# Side-chain swaps in a nanobody against a DUF4145 domain

A surface that mixes hydrocarbon with charge poses a chemical problem: a binder must cover the nonpolar groups without depriving the polar ones of partners. Such a site occurs on the DUF4145 domain-containing protein of *Brevundimonas vesicularis*, where helices and loops place aliphatic and aromatic side chains among arginines and aspartates.

Target sequence: MQLTALSKEGYSVPNGKWTLAEFWPAASAPRVPEFLPQTVERSFVQGETNLGLHDHDEAAATMFRRALDLALKDRFPDLKGDLNKKIIKLAQDHVIPQSLADWAHEVRVIGNDGAHDLEGCTHEDAVAARDFVDAVLRYLFSLPGMIEARRLAD

Starting nanobody: EVQLVESGGGLVEAGGSLRLSCVASGLTLAYHNNAWFRQVPGQEREFVSHIDAFGGTRYYADSVKGRFTISRDNAKNAMYLQMNELKPDDTAVYYCAAGNPFVYGPGLPSGYDFWGQGTQVTVSS

Computed backbone of the complex, before any changes:
Amino acid sequence: MQLTALSKEGYSVPNGKWTLAEFWPAASAPRVPEFLPQTVERSFVQGETNLGLHDHDEAAATMFRRALDLALKDRFPDLKGDLNKKIIKLAQDHVIPQSLADWAHEVRVIGNDGAHDLEGCTHEDAVAARDFVDAVLRYLFSLPGMIEARRLAD
Amino acid sequence: EVQLVESGGGLVEAGGSLRLSCVASGLTLAYHNNAWFRQVPGQEREFVSHIDAFGGTRYYADSVKGRFTISRDNAKNAMYLQMNELKPDDTAVYYCAAGNPFVYGPGLPSGYDFWGQGTQVTVSS
């Protein structure tokens, strides 16, 4: 591993007998969108954990889909339908940008009716699901949470 | 097509009350921030009241606090402004508005994407 890539942000790293854990101590936790409901956060973390394990891509995609489903139920409890149809409806209702709904159609395990078969899920499918779900969760929870936290600190 | 349609304006004596209504079509008001603004000719639109999407936290301009109440009826897809103890200074065109709840906070016209056509409120002394 090249240590110079880690100094790109204006800090220097020592050469020597450092282990990777000693250089990056407890900062190895998965990156998770902030301000999530606890149940949504748990499912997203489970998706990240499975994504890091060999041959666990279907389980990862399942957990990311579950996180998104729980998020939509939390924000829109009266919204009906499968996952894909909910996203289309929210864009039609001007609640989320159309670009997020368009993105959903390109993610195999999310798009095309929500009844999507997870068998044969590749690592690329699971990463695409993670990336899409991360963006939606940041839009629905993290952004408004940061705005609200700033208002309370003032 | 999104439409917000105000009603309930009119002429009222000082000290009286009016209830403004705003009915929406083409969007779900409960999923958006909802607000009332008012405007006197020659002046900028003035914030009156706001109700958050989700949680339903309500905000009021200092000039109307305690006299005006914003509310929403999700079944009718409508929002309301109950205006009590009206003063001549409350005379204005009142607009309802709806905005994206994830990006904007209350108070500024730029935070609302959809607007009604306005309803006149005139308070006589």
């Amino acid at each position: 591993m090249q240590l110079t890539a880690l100094s790109k942000e204006g800090y220097s790293v020592p050469n020597g007998k450092w282990t990777l854990a000693e250089f990056w101590p407890a900062a190895s936790a998965p990156r998770v969108p902030e301000f999530l409901p606890q149940t949504v956060e748990r499912s997203f973390v489970q998706g990240e954990t499975n994504l890091g394990l060999h041959d666990h891509d279907e389980a990862a995609a399942t957990m990311f889909r579950r996180a998104l489903d729980l998020a939509l139920k939390d924000r829109f409890p009266d919204l009906k339908g499968d996952l894909n149809k909910k996203i289309i409806k929210l864009a039609q209702d001007h609640v989320i940008p159309q670009s997020l709904a368009d993105w959903a159609h390109e993610v195999r395990v999310i798009g095309n009716d929500g009844a999507h078969d997870l068998e044969g899920c590749t690592h690329e499918d699971a990463v695409a699901a993670r990336d899409f779900v991360d963006a939606v969760l940041r839009y629905l929870f993290s952004l408004p949470g940061m705005i609200e936290a700033r208002r309370l600190a003032d | 097509e999104v439409q917000l349609v105000e009603s309930g304006g009119g002429l009222v004596e000082a000290g009286g009350s009016l209830r403004l209504s705003c009915v929406a079509s083409g969007l779900t008001l409960a999923y958006h921030n909802n607000a009332w603004f008012r405007q006197v000719p020659g002046q900028e639109r003035e914030f009156v009241s706001h109700i958050d999407a989700f949680g339903g936290t309500r905000y009021y301009a200092d000039s109307v606090k305690g006299r005006f109440t914003i509310s929403r009826d999700n079944a009718k897809n409508a929002m309301y402004l109950q205006m009590n103890e009206l003063k001549p200074d409350d005379t204005a065109v009142y607009y309802c508005a709806a905005g994206n709840p994830f990006v904007y906070g209350p108070g500024l016209p730029s935070g609302y994407d959809f607007w009604g056509q306005g309803t006149q409120v005139t308070v006589s002394s």

All structures and outcomes here were computed, with each verdict resting on a modelled interface rather than an experiment. Numbering is sequential along each chain and follows no antibody scheme.

Initially, the nanobody's CDR1 loop lay against target Asp93 and its neighbors, CDR2 reached target Arg75, Phe76 and Arg151, and CDR3 met the region around target Tyr139. Each candidate was made from, and compared with, the best design so far, called the baseline.

## 1. Phe54→Met and Phe102→Tyr

Together, Phe54→Met and Phe102→Tyr were predicted to destabilize the complex severely. In CDR2, methionine abandoned target Arg75 and Phe76 for Pro77. In CDR3, tyrosine kept phenylalanine's contacts and reached the two vacated residues, while binder Tyr31 lost target Leu90. Neither swap could be blamed alone.

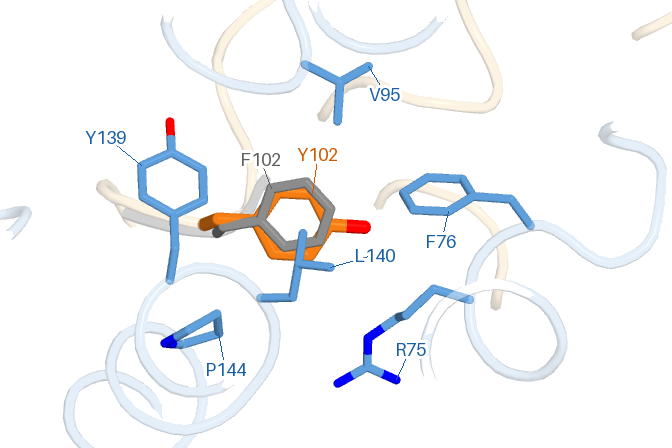
Phe102→Tyr near target Arg75, Phe76 and Tyr139, with the old binder laid onto the new pose (old side chain gray, new orange, target residues blue). Here and below, any dashes link polar atoms that lie close in one sampled model; a bond that most other predictions lack is treated as absent in the text.

## 2. Gly26→Glu and Tyr31→Met

The CDR1 swaps Gly26→Glu and Tyr31→Met gave a much poorer predicted binder. Gly26 had only skirted the target, whereas Tyr31 had rested on target Phe76, Leu90 and Val95. Losing that ring may have mattered, but the candidate could not be placed reliably.

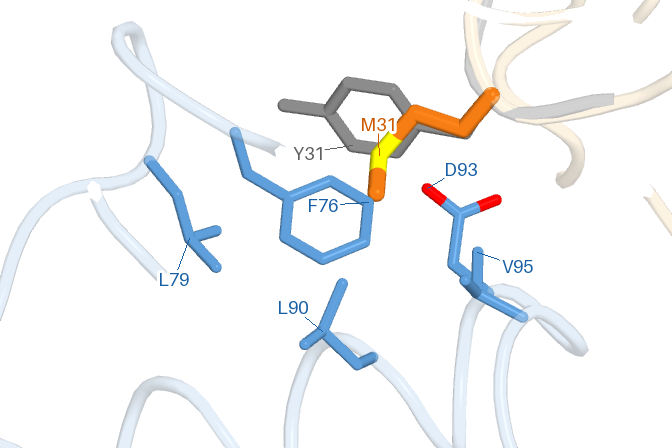
Tyr31→Met laid onto the earlier pose, near target Phe76, Leu90 and Val95.

## 3. Val103→Leu

Predicted binding was improved by Val103→Leu, which entered the baseline. In CDR3, valine had merely grazed target Tyr139, Leu143 and Ile147. Leucine settled against Tyr139, suggesting that its extra carbon bridged a small nonpolar gap.

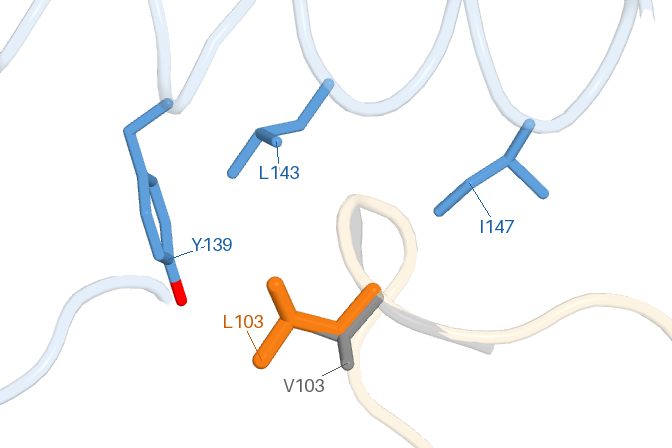
Val103→Leu beside target Tyr139, Leu143 and Ile147.

## 4. Asp52→Lys and Phe102→Leu

Combining Asp52→Lys with Phe102→Leu was computed to be highly unfavorable. Neither residue at CDR2 position 52 made lasting contact. Leu102 gave up target Arg75 and Pro144 and gained Phe76, while binder Tyr31 shifted from target Phe76 and Val95 to Leu79. Either this rearrangement or the added positive charge near an arginine-rich site could have been costly.

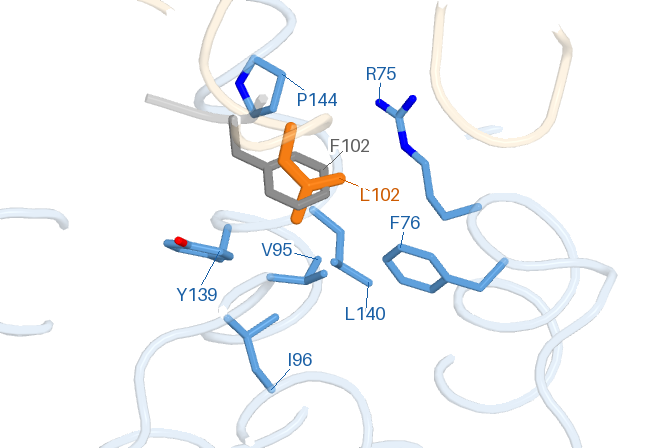
Phe102→Leu among target Phe76, Val95, Tyr139 and Leu140.

## 5. Pro101→Ile and Phe102→Leu

Pro101→Ile with Phe102→Leu was predicted to stabilize the complex, and both were carried forward. Proline had lacked a steady partner, but isoleucine lay against target Leu140 and Pro144. Leu102 left target Arg75, Val95 and Leu140, kept Tyr139 and Pro144, and added Leu143.

Elsewhere, binder Asp52 formed a salt bridge with target Arg151, although it also approached the like charge of target Glu148. Binder Asn100 gained a hydrogen bond to the target's His94 backbone, and binder Leu103 lost target Tyr139. Two aliphatic side chains may have covered this helical surface better than one ring.

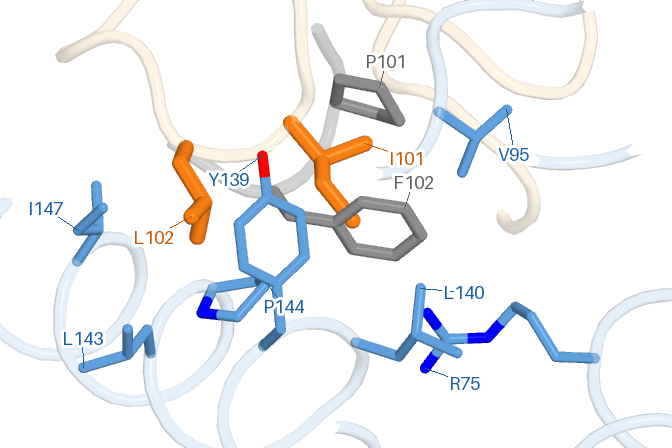
Pro101→Ile and Phe102→Leu with target Tyr139, Leu140, Leu143 and Pro144.

## 6. Thr28→Ile

Thr28→Ile alone sharply reduced predicted binding. This CDR1 threonine had hydrogen-bonded to target Asp93 through both backbone and side chain, whereas isoleucine hardly reached it. The carboxylate probably needed a polar partner, and a new hydrogen bond from binder Tyr59 to target Arg151 did not compensate.

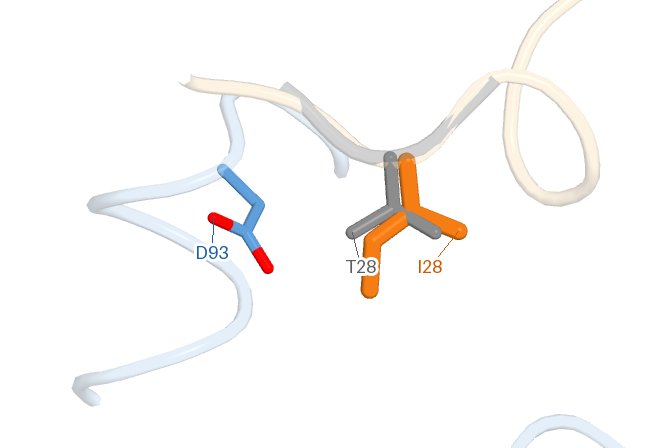
Thr28→Ile beside target Asp93.

## 7. Leu27→Met and Phe54→Tyr

The candidate carrying Leu27→Met and Phe54→Tyr was expected to be a weaker binder. Position 27 stayed at the fringe of target Asp93, and tyrosine preserved phenylalanine's packing against target Arg75 and Phe76. Binder Leu102 even gained target Ile147, so the contacts did not explain the decline.

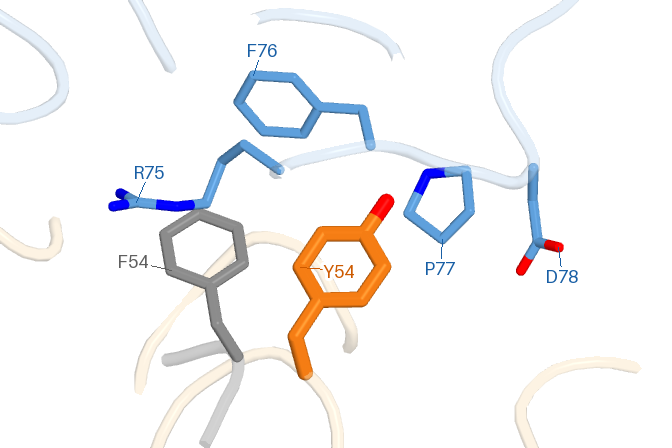
Phe54→Tyr near target Arg75, Phe76, Pro77 and Asp78.

## 8. Leu102→Ser

Leu102→Ser was computed to be unfavorable. Serine still touched target Tyr139 and added a hydrogen bond to it, but lost target Leu143 and Pro144. Nonpolar coverage appeared to be worth more here than the new polar bond.

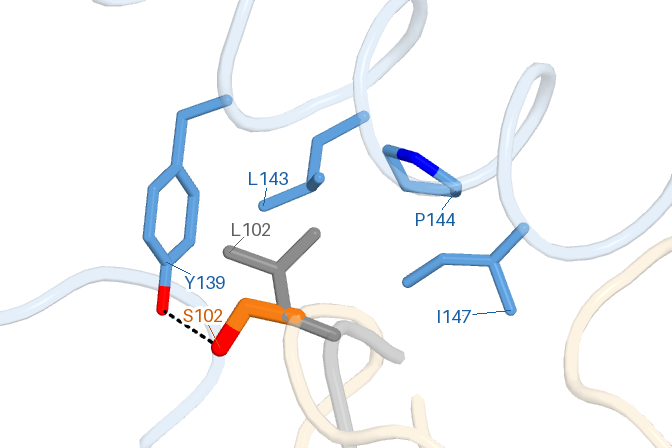
Leu102→Ser with target Tyr139, Leu143, Pro144 and Ile147.

## 9. Gly26→Arg and Tyr31→Ser

Predicted binding fell steeply with Gly26→Arg and Tyr31→Ser, and no dependable pose emerged. Serine was probably too small to replace tyrosine against target Phe76 and Val95, although losing glycine's backbone freedom could also have disturbed CDR1.

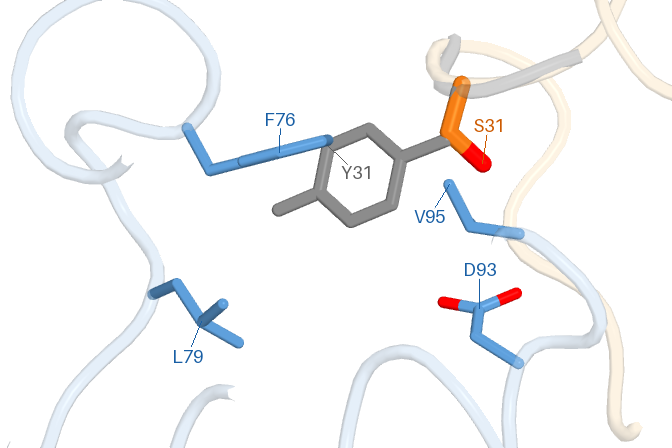
Tyr31→Ser superposed on the earlier pose, near target Phe76 and Val95.

## 10. Leu102→Gly and Tyr104→Asp

Leu102→Gly plus Tyr104→Asp was predicted to destabilize the complex greatly. Leucine had covered target Tyr139, Leu143 and Pro144, and tyrosine had lain along target Ile147, Arg150 and Arg151. Both replacements made only glancing contact, and binder Asn100 and Ile101 also lost interactions. A negative charge near the arginines apparently could not make up for the missing bulk.

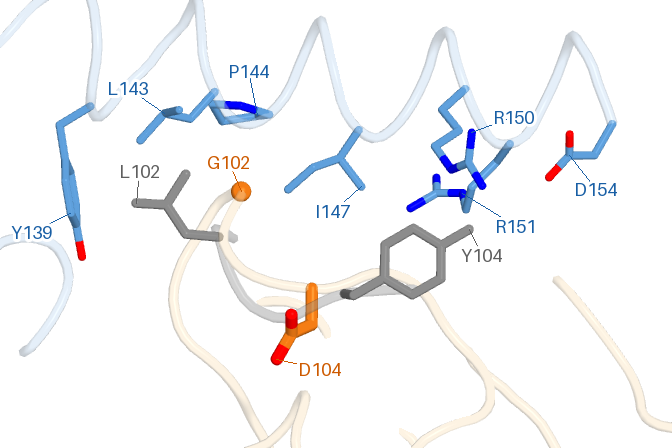
Leu102→Gly and Tyr104→Asp with target Leu143, Ile147, Arg150 and Arg151.

## 11. Leu27→Glu and Tyr59→Trp

A far weaker binder was expected from Leu27→Glu with Tyr59→Trp. In the baseline, these residues had only brushed target Asp93 and Arg151, respectively. The candidate's placement was uncertain, leaving the cause unresolved.

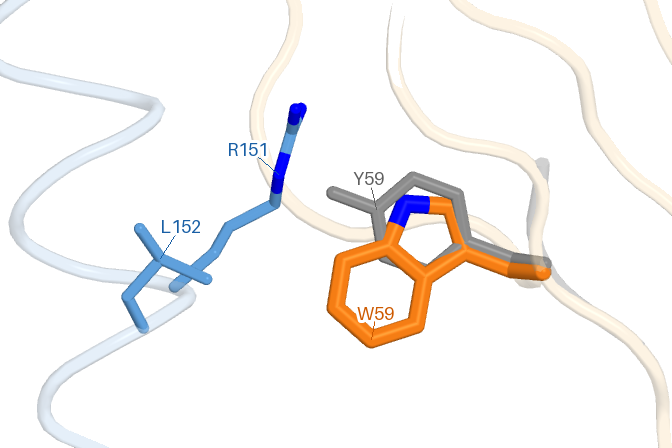
Tyr59→Trp laid onto the earlier pose, beside target Arg151 and Leu152.

## 12. Ile101→Leu and Tyr104→Glu

Ile101→Leu and Tyr104→Glu were jointly computed to be very unfavorable. Leucine sat loosely where isoleucine had fitted target Leu140 and Pro144, and glutamate retained only a faint contact with target Ile147. Binder Asn100 also lost its hydrogen bonds to the target backbone. Altered branching, added charge or both may have unseated CDR3.

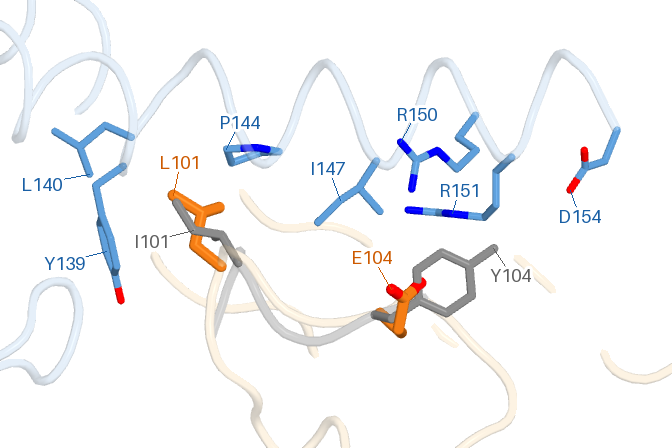
Ile101→Leu and Tyr104→Glu near target Leu140, Pro144, Ile147 and Arg151.

## 13. Tyr31→Thr and Ile101→Tyr

With Tyr31→Thr and Ile101→Tyr, the nanobody became a far poorer predicted binder. No trustworthy arrangement was obtained. Threonine may have left target Phe76 and Val95 uncovered, or tyrosine may have crowded the space beside target Leu140 and Pro144.

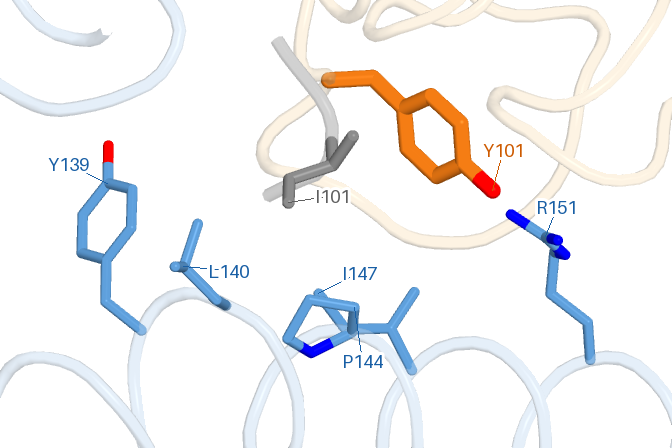
Ile101→Tyr overlaid on the earlier pose, near target Tyr139, Leu140 and Pro144.

## 14. Leu27→Pro

Leu27→Pro greatly reduced predicted binding. Both residues scarcely met target Asp93, so contacts offered no explanation. Proline restricts the backbone and removes an amide hydrogen, which might have strained CDR1 next to binder Thr28.

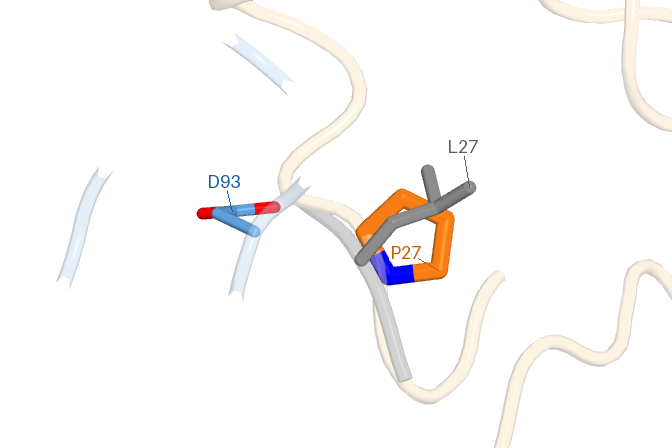
Leu27→Pro near target Asp93.

## 15. Arg58→Thr

Predicted binding was essentially unchanged by Arg58→Thr, and the baseline kept arginine. Neither side chain at this CDR2 position engaged the target consistently, which probably explained the tolerance.

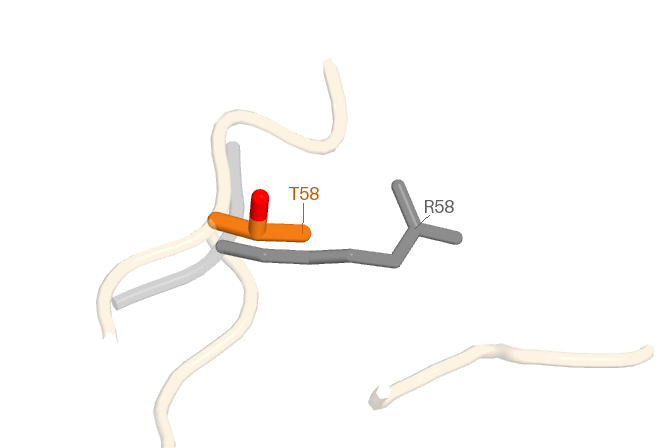
Arg58→Thr, with no target residue close enough to be drawn.

## 16. Asn100→Thr and Tyr104→Ala

Asn100→Thr with Tyr104→Ala was computed to be roughly neutral and was not adopted. Threonine lost the hydrogen bonds to the backbone of target His94 and Val95, alanine shed tyrosine's packing, and binder Asp52 lost its salt bridge. The contacts did not account for this tolerance, which suggested that neither original side chain was indispensable.

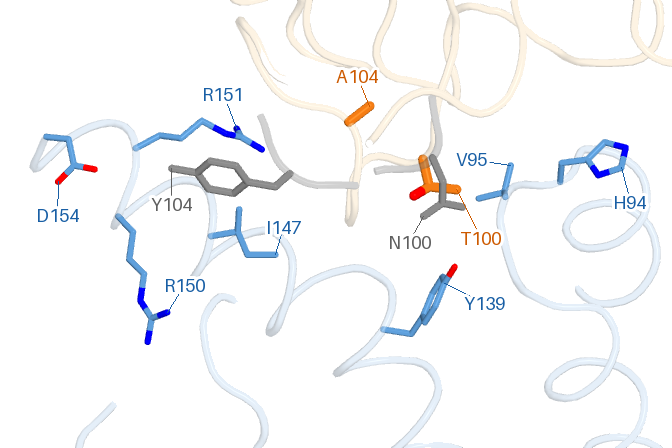
Asn100→Thr and Tyr104→Ala with target His94, Val95, Ile147 and Arg151.

## 17. Gly99→Ala and Pro106→Ile

Gly99→Ala and Pro106→Ile yielded a better predicted binder, which became the baseline. Position 99 still had no steady partner, and isoleucine, like proline, leaned on target Arg151. However, binder Ile101 gained target Tyr139, and the backbone of binder Leu103 hydrogen-bonded to target Arg151. The benefit may therefore have come indirectly, through the shape of CDR3.

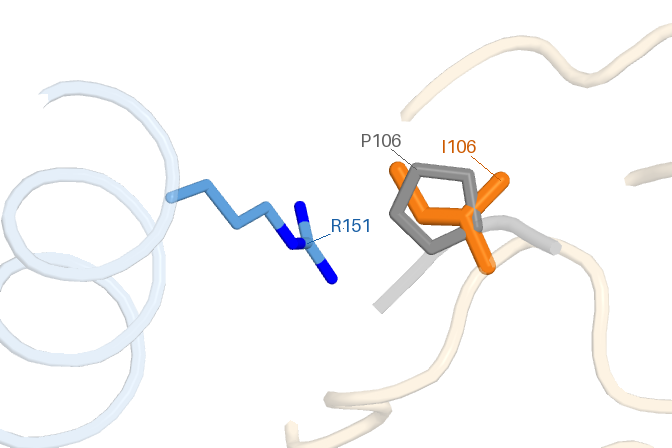
Pro106→Ile beside target Arg151.

## 18. Leu102→Phe and Leu103→Asp

Pairing Leu102→Phe with Leu103→Asp was predicted to destabilize the complex strongly. Phenylalanine kept most of leucine's contacts but lost target Ile147, and aspartate lacked the backbone hydrogen bond to target Arg151. Binder Asn100 also released the target backbone, and binder His32 shifted from target Asp93 to His94 and Val95. The larger ring or the new charge may have displaced the loop.

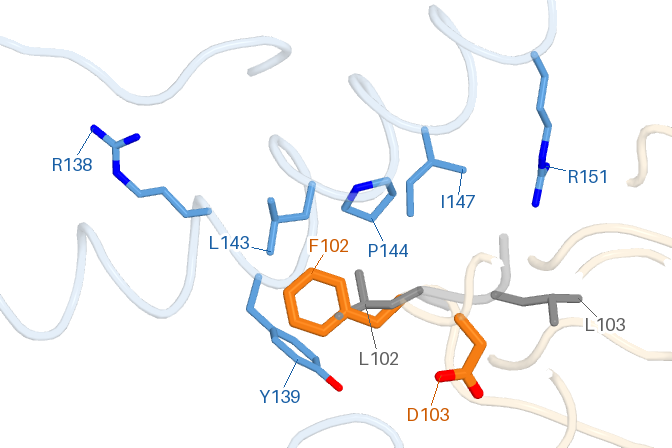
Leu102→Phe and Leu103→Asp near target Tyr139, Leu143, Ile147 and Arg151.

## The resulting design and what the target favors

Candidate 17 was the best overall, combining Gly99→Ala, Pro101→Ile, Phe102→Leu, Val103→Leu and Pro106→Ile, all in CDR3. It was expected to be a much stronger binder than the starting nanobody, and its interface was modelled with confidence.

Final nanobody: EVQLVESGGGLVEAGGSLRLSCVASGLTLAYHNNAWFRQVPGQEREFVSHIDAFGGTRYYADSVKGRFTISRDNAKNAMYLQMNELKPDDTAVYYCAAANILLYGIGLPSGYDFWGQGTQVTVSS

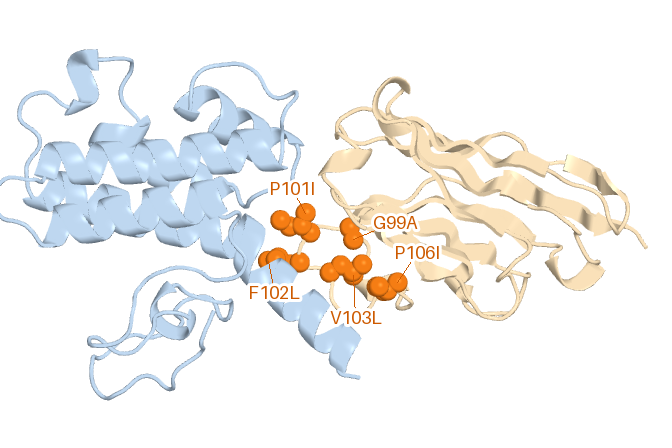
The final complex, with the target pale blue, the binder pale orange and side chains that differ from the start as orange spheres.

The predictions favored branched aliphatic residues in CDR3, with Ile101 and Leu102 covering the target's helical patch of Tyr139, Leu140, Leu143, Pro144 and Ile147. Nearby, target Arg151 was met by binder Asp52, Ile106 and the CDR3 backbone. Across the site, they favored a hydrogen-bonding threonine at binder position 28 for target Asp93. They also appeared to favor the rings of binder Tyr31 and Phe54 around target Phe76, although neither was swapped alone.

The clearest things to avoid in the binder were isoleucine at 28, proline at 27 and a small polar residue at 102. Acidic residues at 103 or 104 occurred only in strongly disfavored pairs, so the target's arginines were no guarantee that added negative charge would improve predicted binding.